Q: How does a small protein grip a site that mixes exposed backbone, acidic side chains and greasy patches? The target is the preprotein translocase subunit SecB from an unclassified Cellulomonas, and the binder has 65 residues.

Target: MAEPSADVRALVPLALLDELTFVELHAVRRLDVAAPDDVEITPQYTLDAGTSDDATRFRIVLSVALDLGVGDVRVAVAAYYTAQDGAPTLSQALVVEYANEVGVMTMLPFLRQGIADVTQRVFGTPLLMPVMPRGSLAFPVPV

Starting binder: SRVSKVILPIEEDSEDEDYYEAVITFFDENGEVIGEVPVLIRKDATIAEILRIIMEELEKFLAEQ

Predicted structure:
């Protein structure tokens, strides 16, 4: 198990979650696609990390895209934070470390529910993405 | 290991009148097989039902890691 950096350990108790919201809820059924030879699911997770100009706030956007052959699903959740006094200097690298340690796990249940909601509406049954163990979804930290 | 792709082949021939015998295959980010789960799929299953089965088996696979 990788050990968190001193900076991310210091940030965790000082990061206040201000808002958590969906920024994309998308599903479409392809009506003109012939039946496929197999069923293939390739989830594509992405993370976007940003900081405010004065380095007092940061944002994490966690997205998933599913190409199901018979349709597409995309869901994105954004989490906005304030870094309290005494927090380490924010950088994109630190925010990505924070996401890997805490933020992704906070956001995954909302992503899962968003996927279930749009798939229920468009495909007639909720698709429940698996519960992800800690550390099973992590993103490269920029240099 | 992370599962980056899951495939379930749709069989055209099967000895059983009611079911396809199939194997769900899990792949990592390098395209290597990291798990295989035999399943029985009703021949009249909808795509939505097949997707649900795949997701249930994926969750079990990840929980066992």
């Amino acid at each position: 198990m990788a050990e968190p950096s001193a900076d991310v350990r210091a940030l965790v108790p000082l990061a206040l979650l201000d808002e958590l919201t969906f920024v994309e809820l998308h599903a479409v059924r392809r009506l003109d696609v012939a039946a496929p030879d197999d069923v293939e699911i390739t989830p594509q997770y992405t993370l976007d990390a940003g900081t405010s100009d004065d380095a007092t706030r940061f944002r994490i956007v966690l997205s998933v895209a599913l190409d199901l052959g018979v349709g597409d699903v995309r869901v994105a959740v954004a989490a906005y934070y304030t870094a309290q006094d005494g927090a380490p200097t924010l950088s994109q690298a630190l925010v990505v470390e924070y996401a890997n340690e805490v933020g992704v796990m906070t956001m995954l249940p909302f992503l899962r529910q968003g996927i279930a909601d749009v798939t229920q509406r468009v495909f007639g049954t909720p698709l429940l993405m698996p519960v992800m163990p800690r550390g099973s979804l992590a993103f490269p930290v920029p240099v | 290991s992370r599962v980056s792709k899951v495939i379930l082949p749709i069989e055209e021939d099967s000895e059983d009148e009611d079911y396809y015998e199939a194997v769900i295959t899990f792949f990592d980010e390098n395209g290597e097989v990291i798990g295989e789960v035999p399943v029985l799929i009703r021949k009249d299953a909808t795509i939505a039902e097949i997707l649900r089965i795949i997701m249930e088996e994926l969750e079990k696979f990840l929980a066992e890691q």

A: Backbone groups need hydrogen-bond partners when they leave water, while nonpolar surfaces need a matching shape. The starting binder pairs its first strand with target V39 and I41, and lays a helix across target residues including L68, L127 and P130. All structures and binding effects here are computed, and none has been checked by experiment.

Q: Each round is compared with the best design so far, the incumbent. Binder R52, on the helix, only grazes target L127. Is binding up, down or flat after R52Q?

A: Flat, by prediction, so the starting design stays. Q52 hydrogen-bonds to the backbone of target L128, and binder E59 to that of target V131. These bonds may only repay the cost of displacing water.

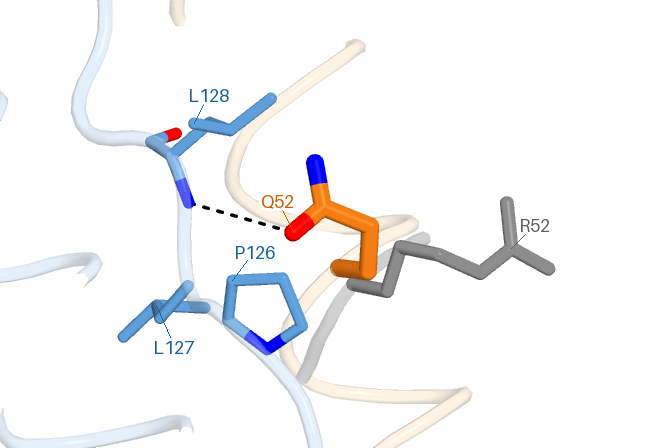
R52Q near target P126, L127 and L128, with the old side chain gray, the new one orange and target residues blue. Here and below, any dashes link polar atoms that lie close in one sampled model; some don't hold up in repeat predictions, and the text doesn't count them.

Q: Binder S4 brushes target I41, T42 and P43, K5 rests on target E40, and L62 on target P130. Do S4I, K5M and L62I together make a better or worse binder?

A: A worse one, as modeled, and they are set aside. No reliable bound arrangement emerges. Removing a positive charge beside E40 could contribute, but the substitutions cannot be separated.

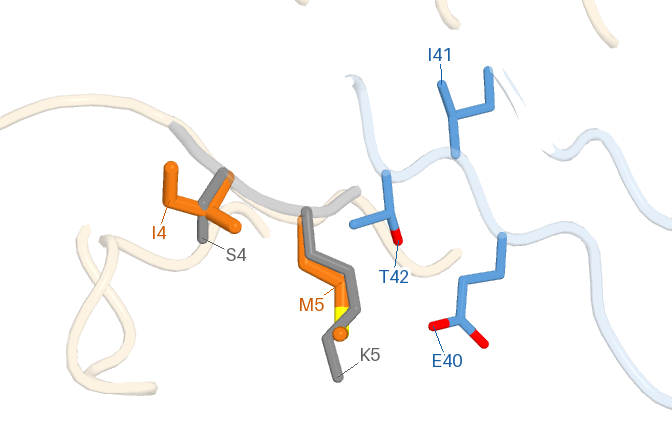
K5M and S4I laid onto the earlier pose, beside target E40, I41 and T42.

Q: Binder I10 lies against target D37, D38 and V39, with a backbone hydrogen bond to D37. Would skipping I10F mean missing a better binder?

A: No, predicted binding declines, so isoleucine stays. The variant cannot be placed with confidence. Perhaps the ring is too bulky for this end of the strand.

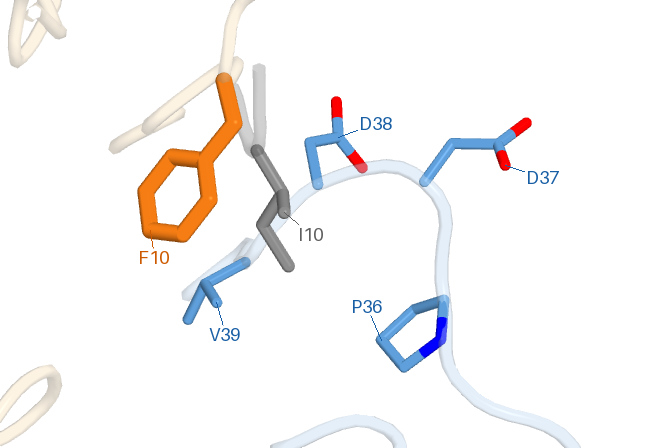
I10F laid onto the earlier pose, beside target P36, D37, D38 and V39.

Q: Binder P9, in the same strand, skims target D37 and D38. Is the target held less tightly after P9K?

A: No, far more tightly in the prediction, and this becomes the incumbent. K9 itself hardly touches D38, but the binder shifts: its I10 trades a backbone bond with target D37 for one with D38, and its Y20 meets target P36. Replacing proline restores a backbone NH and frees the strand's geometry, which may help, as may a positive charge near an acidic loop.

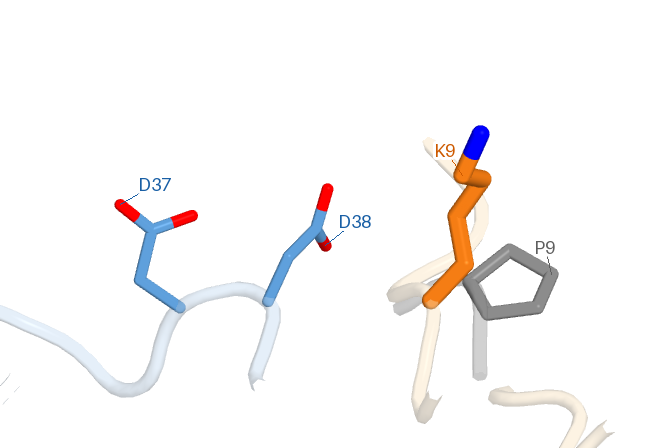
P9K beside target D37 and D38.

Q: Binder R52 now has only a glancing contact with target T125. Does R52Q sacrifice binding strength in this setting?

A: Yes, a great deal of predicted strength, and it is not kept. There is no trustworthy pose to explain why. The same substitution is neutral in the starting design, so its effect appears to depend on how the binder sits.

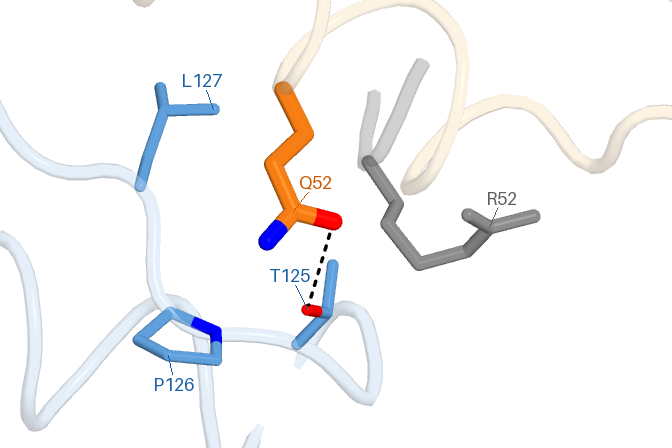
R52Q beside target T125, P126 and L127.

Q: Binder V6 pairs its backbone with target I41. What does V6M do to complex formation?

A: Complex formation is predicted to be favored, and M6 joins the incumbent. It keeps the pairing and adds side-chain packing on I41, probably because methionine reaches farther. Binder I54 also meets I41, binder K9 forms a salt bridge with target D38, and binder A48 gains a backbone hydrogen bond with target T125.

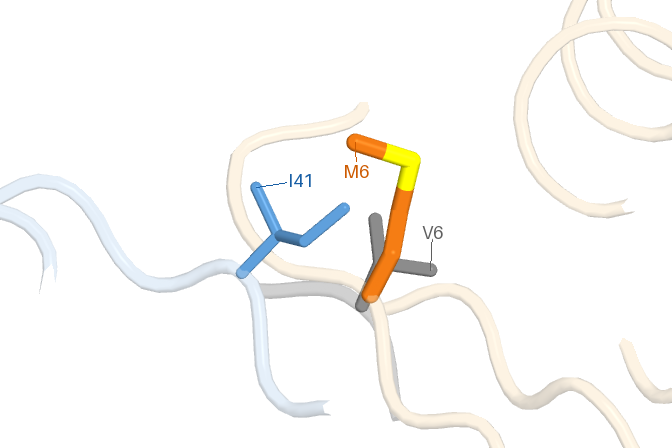
V6M beside target I41.

Q: Binder I50, on the helix, leans on target P36. Up, down or flat after I50R?

A: Sharply down in the prediction, so I50 stays. R50 hydrogen-bonds to the P36 backbone and touches target V39, but the binder moves, and its I10 and Y20 both leave P36. The new bond probably cannot offset that rearrangement and a charge placed against nonpolar surface.

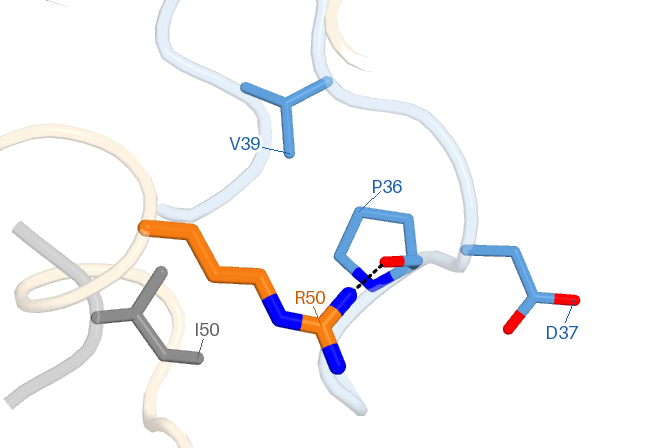
I50R beside target P36, D37 and V39.

Q: Binder A63, near the helix's end, has no lasting contact with the target. Does A63F make a better or worse binder?

A: A worse one, by prediction, and the incumbent stands. The ring finds no steady partner either, and binder A48 exchanges its hydrogen bond with target T125 for simple packing. The substitution seems to add greasy surface without burying it.

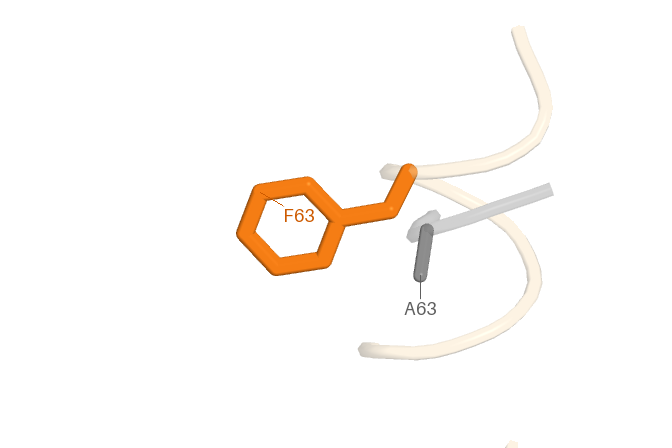
A63F, with no target residue close enough to be drawn.

Q: Binder S4 brushes target I41 and P43. Binder Y20, in the second strand, sits on target P36, which the binder's loop residue K43 just reaches. Would passing over the combination S4Y, Y20L and K43L forfeit an improvement?

A: No, it is expected to bind about the same and is not adopted. Y4 lies against P43 and hydrogen-bonds to its backbone, while L20 and L43 meet P36 much as their predecessors do. Either the additions matter little or opposing effects cancel.

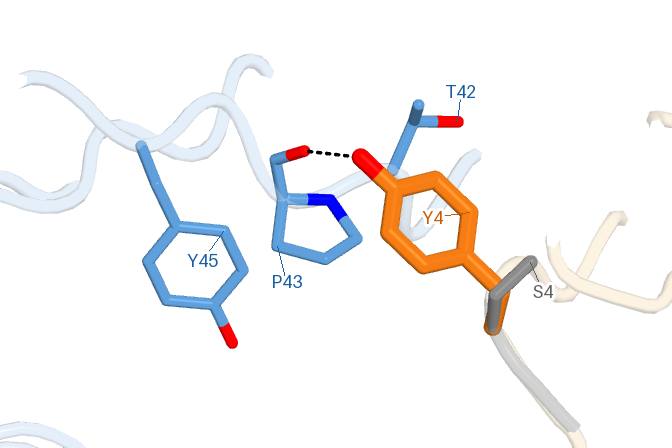
S4Y beside target T42, P43 and Y45.

Q: Binder A48 touches target G124 and bonds with T125, R52 grazes target T125, and A63 has no steady partner. Is the target bound less tightly after A48M, R52Q and A63F together?

A: No, more tightly as modeled, and all three enter the incumbent. In a shifted pose, M48 nestles among target L68, T119, F123 and T125. Q52 lies against target L127 and L128 and bonds to the L128 backbone, while F63 reaches target V131 and P133. Binder I10 gives up contacts with the acidic loop.

Methionine may reseat the helix so that two substitutions that can hurt alone now find partners. A48M is never tried alone, however, so the credit belongs to the set.

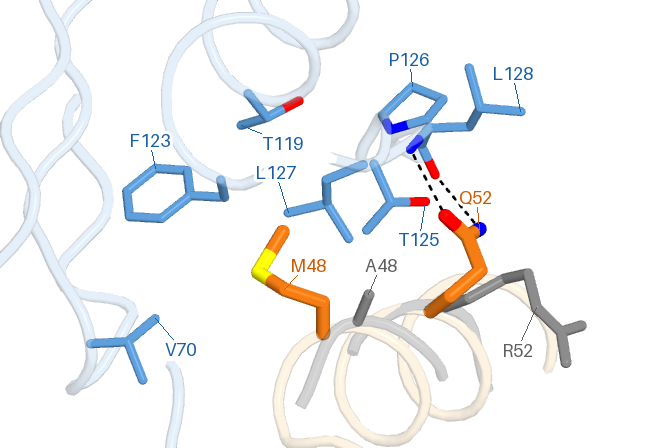
A48M and R52Q, with the old binder laid onto the new pose, near target V70, T119, F123 and T125 through L128.

Q: Binder S4 lightly touches target T42 and P43. Does S4A cost binding strength?

A: No, computed strength is preserved, and the incumbent stays. A4 only skims target I41, T42 and P43, suggesting that the serine hydroxyl contributes little.

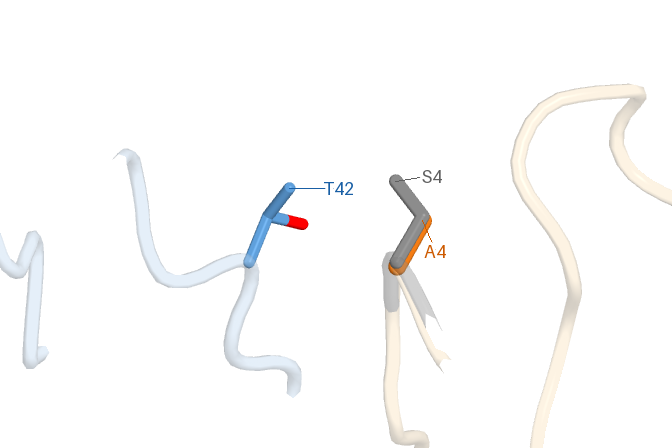
S4A beside target T42.

Q: Binder I7 rests against target E40. How does I7V affect complex formation?

A: It is predicted to leave it unaffected, so I7 remains. Valine still reaches E40, and both side chains are branched in a way that suits strands, so the extra carbon seems dispensable.

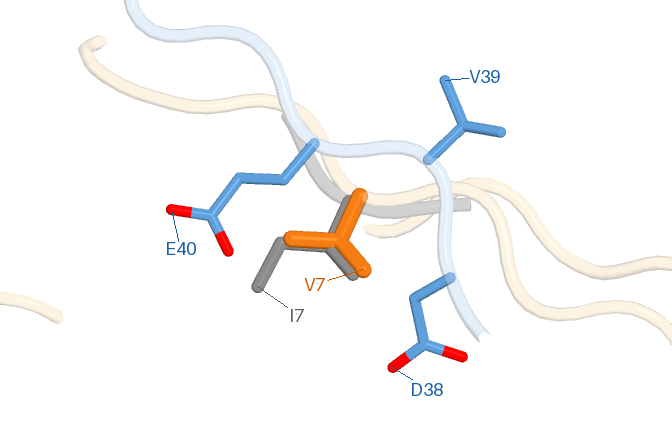
I7V beside target D38, V39 and E40.

Q: Binder M6 and L8 pair with the backbone of target I41 and V39, and M6 also covers target I41 and P43. Binder L51 contacts target V39, I41 and L68. Up, down or flat after M6N, L8N and L51Y?

A: Far down, by prediction, and none is kept. No dependable pose emerges. Asparagine is polar and a poor strand former, and tyrosine could crowd the space leucine fills, but any of the three might be responsible.

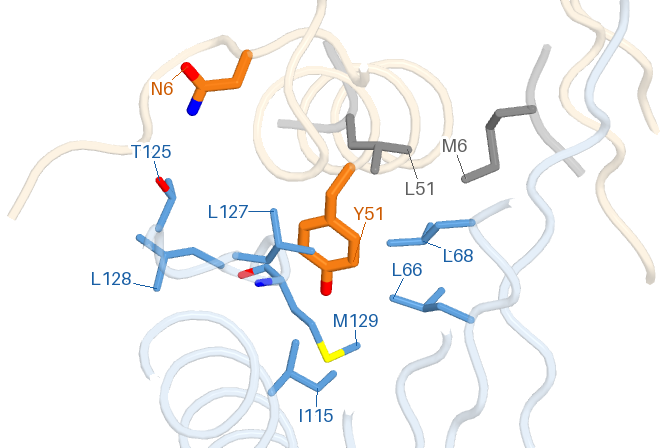
L51Y and M6N with target L66, L68, I115, T125, L127, L128 and M129.

Q: Binder I47, on the helix, contacts target V39 and V70, while S4 skims target T42 and P43 and I7 meets target E40. Is the binder better or worse with S4A, I7V and I47Y?

A: Neither; predicted binding stays comparable, and the incumbent holds. A4 and V7 behave as they do alone. Y47 keeps isoleucine's partners, adds target A35 and P36, and bonds to the backbone of target L68. Packing lost elsewhere on the helix may offset this.

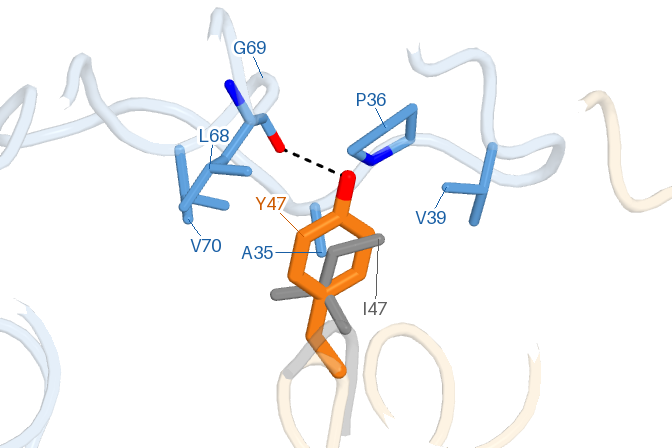
I47Y in the combined variant, beside target A35, P36, V39, L68, G69 and V70.

Q: What about I47Y alone, at that same contact with target V39 and V70? Would leaving it out mean missing a better binder?

A: No, modeled binding is about the same, so I47 stays. Tyrosine makes the same added contacts, and binder K5 forms a salt bridge with target E40. However, binder M48 loses target L68 and binder I50 loses target V39, so the ring seems to gain at its neighbors' expense.

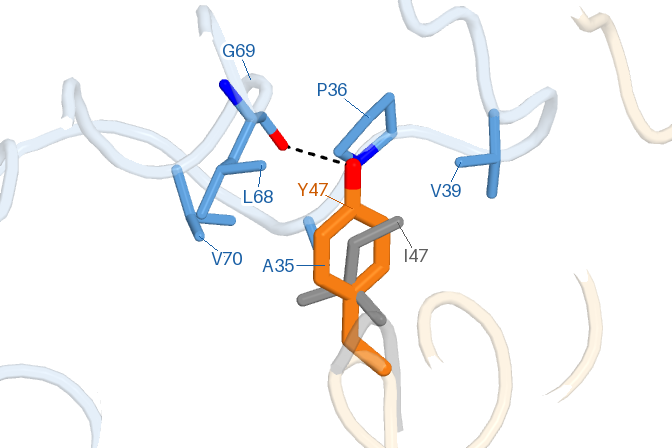
I47Y beside target A35, P36, V39, L68, G69 and V70.

Q: Binder M55 sits on target I41, L127, M129 and P130. Does M55F loosen the hold?

A: No, the predicted hold is equally tight, and M55 stays. Phenylalanine meets the same residues, suggesting that this patch accepts either large nonpolar shape.

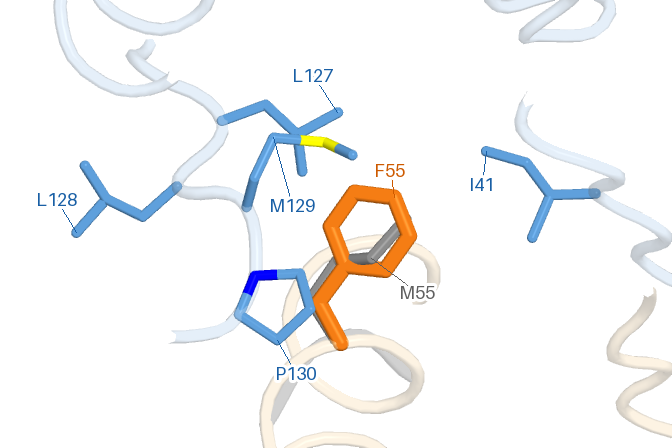
M55F beside target I41 and L127 through P130.

Q: Binder I50 now rests on target V39. Does I50A sacrifice strength?

A: No, strength is expected to hold, and the incumbent is unchanged. Alanine scarcely reaches V39, so that packing appears optional. The earlier loss with arginine therefore more likely reflects its charge or length than the absence of isoleucine, though the pose differs.

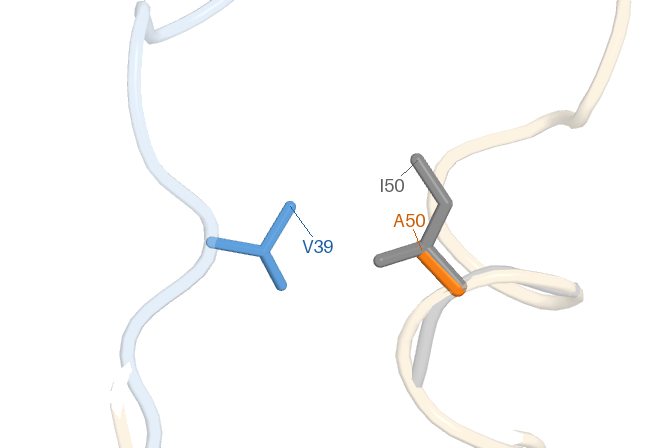
I50A beside target V39.

Q: Binder M6 pairs with target I41 and lies over I41 and P43. What is the forecast for complex formation with M6F?

A: It is predicted to be strongly disfavored, so methionine stays. F6 keeps the same contacts, but binder I50 and L51 lose target V39, and binder M48 loses target L68. The rigid ring may disturb the helix's seating, although similar losses occur in neutral rounds and do not fully explain the drop.

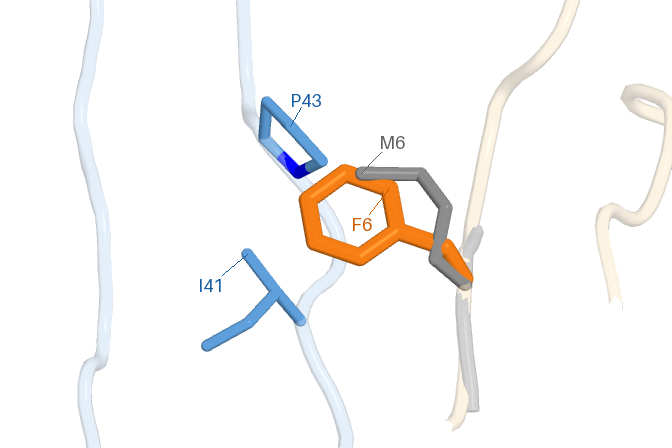
M6F beside target I41 and P43.

Q: Binder I7 still lies against target E40. Up, down or flat after I7Y?

A: Flat in the prediction, so it is not carried forward. Y7 keeps E40 and adds packing and a hydrogen bond with target D38. An exposed bond may be worth little, and the helix loses some packing on target I41, L68 and L127.

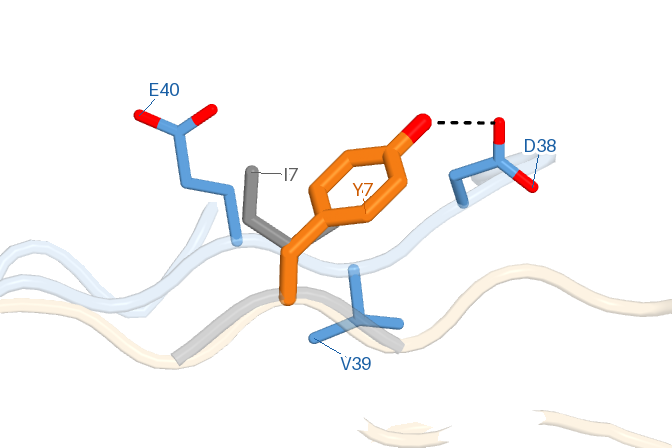
I7Y beside target D38, V39 and E40.

Q: Which design comes out best overall?

A: The one carrying V6M, P9K, A48M, R52Q and A63F. It is predicted to bind far better than the start, with a confidently modeled interface.

Final binder: SRVSKMILKIEEDSEDEDYYEAVITFFDENGEVIGEVPVLIRKDATIMEILQIIMEELEKFLFEQ

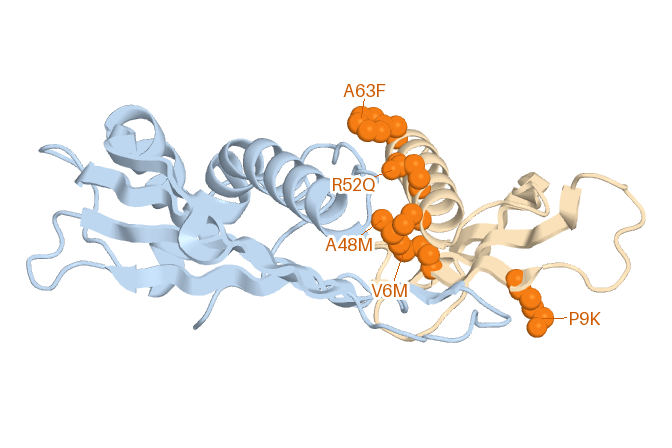
The final complex, with the target pale blue, the binder pale orange and side chains that differ from the start as orange spheres.

Q: What does this target want from a binder?

A: The predictions favor a strand whose positions 6 and 8 pair with the backbone of target I41 and V39. Flexible methionine does better than valine or phenylalanine at binder position 6, and lysine far better than proline at 9, beside target D38.

On the binder's helix, they favor nonpolar side chains at 47, 48, 51 and 55, covering the patch around target V39, I41, L68, F123 and L127, with L58 and L62 over target P130. Binder Q52 and E59 supply hydrogen bonds to the target backbone, and F63 extends the packing to target P133. The binder's M48, Q52 and F63 are supported only as a group.

Binder positions 4, 7, 47 and 55 tolerate some variation, and 50 accepts alanine. In the settings tried, the predictions argue against phenylalanine at 6 or 10, arginine at 50, and asparagines at 6 and 8 combined with tyrosine at 51. They also suggest judging each added contact by what the rest of the interface gives up for it.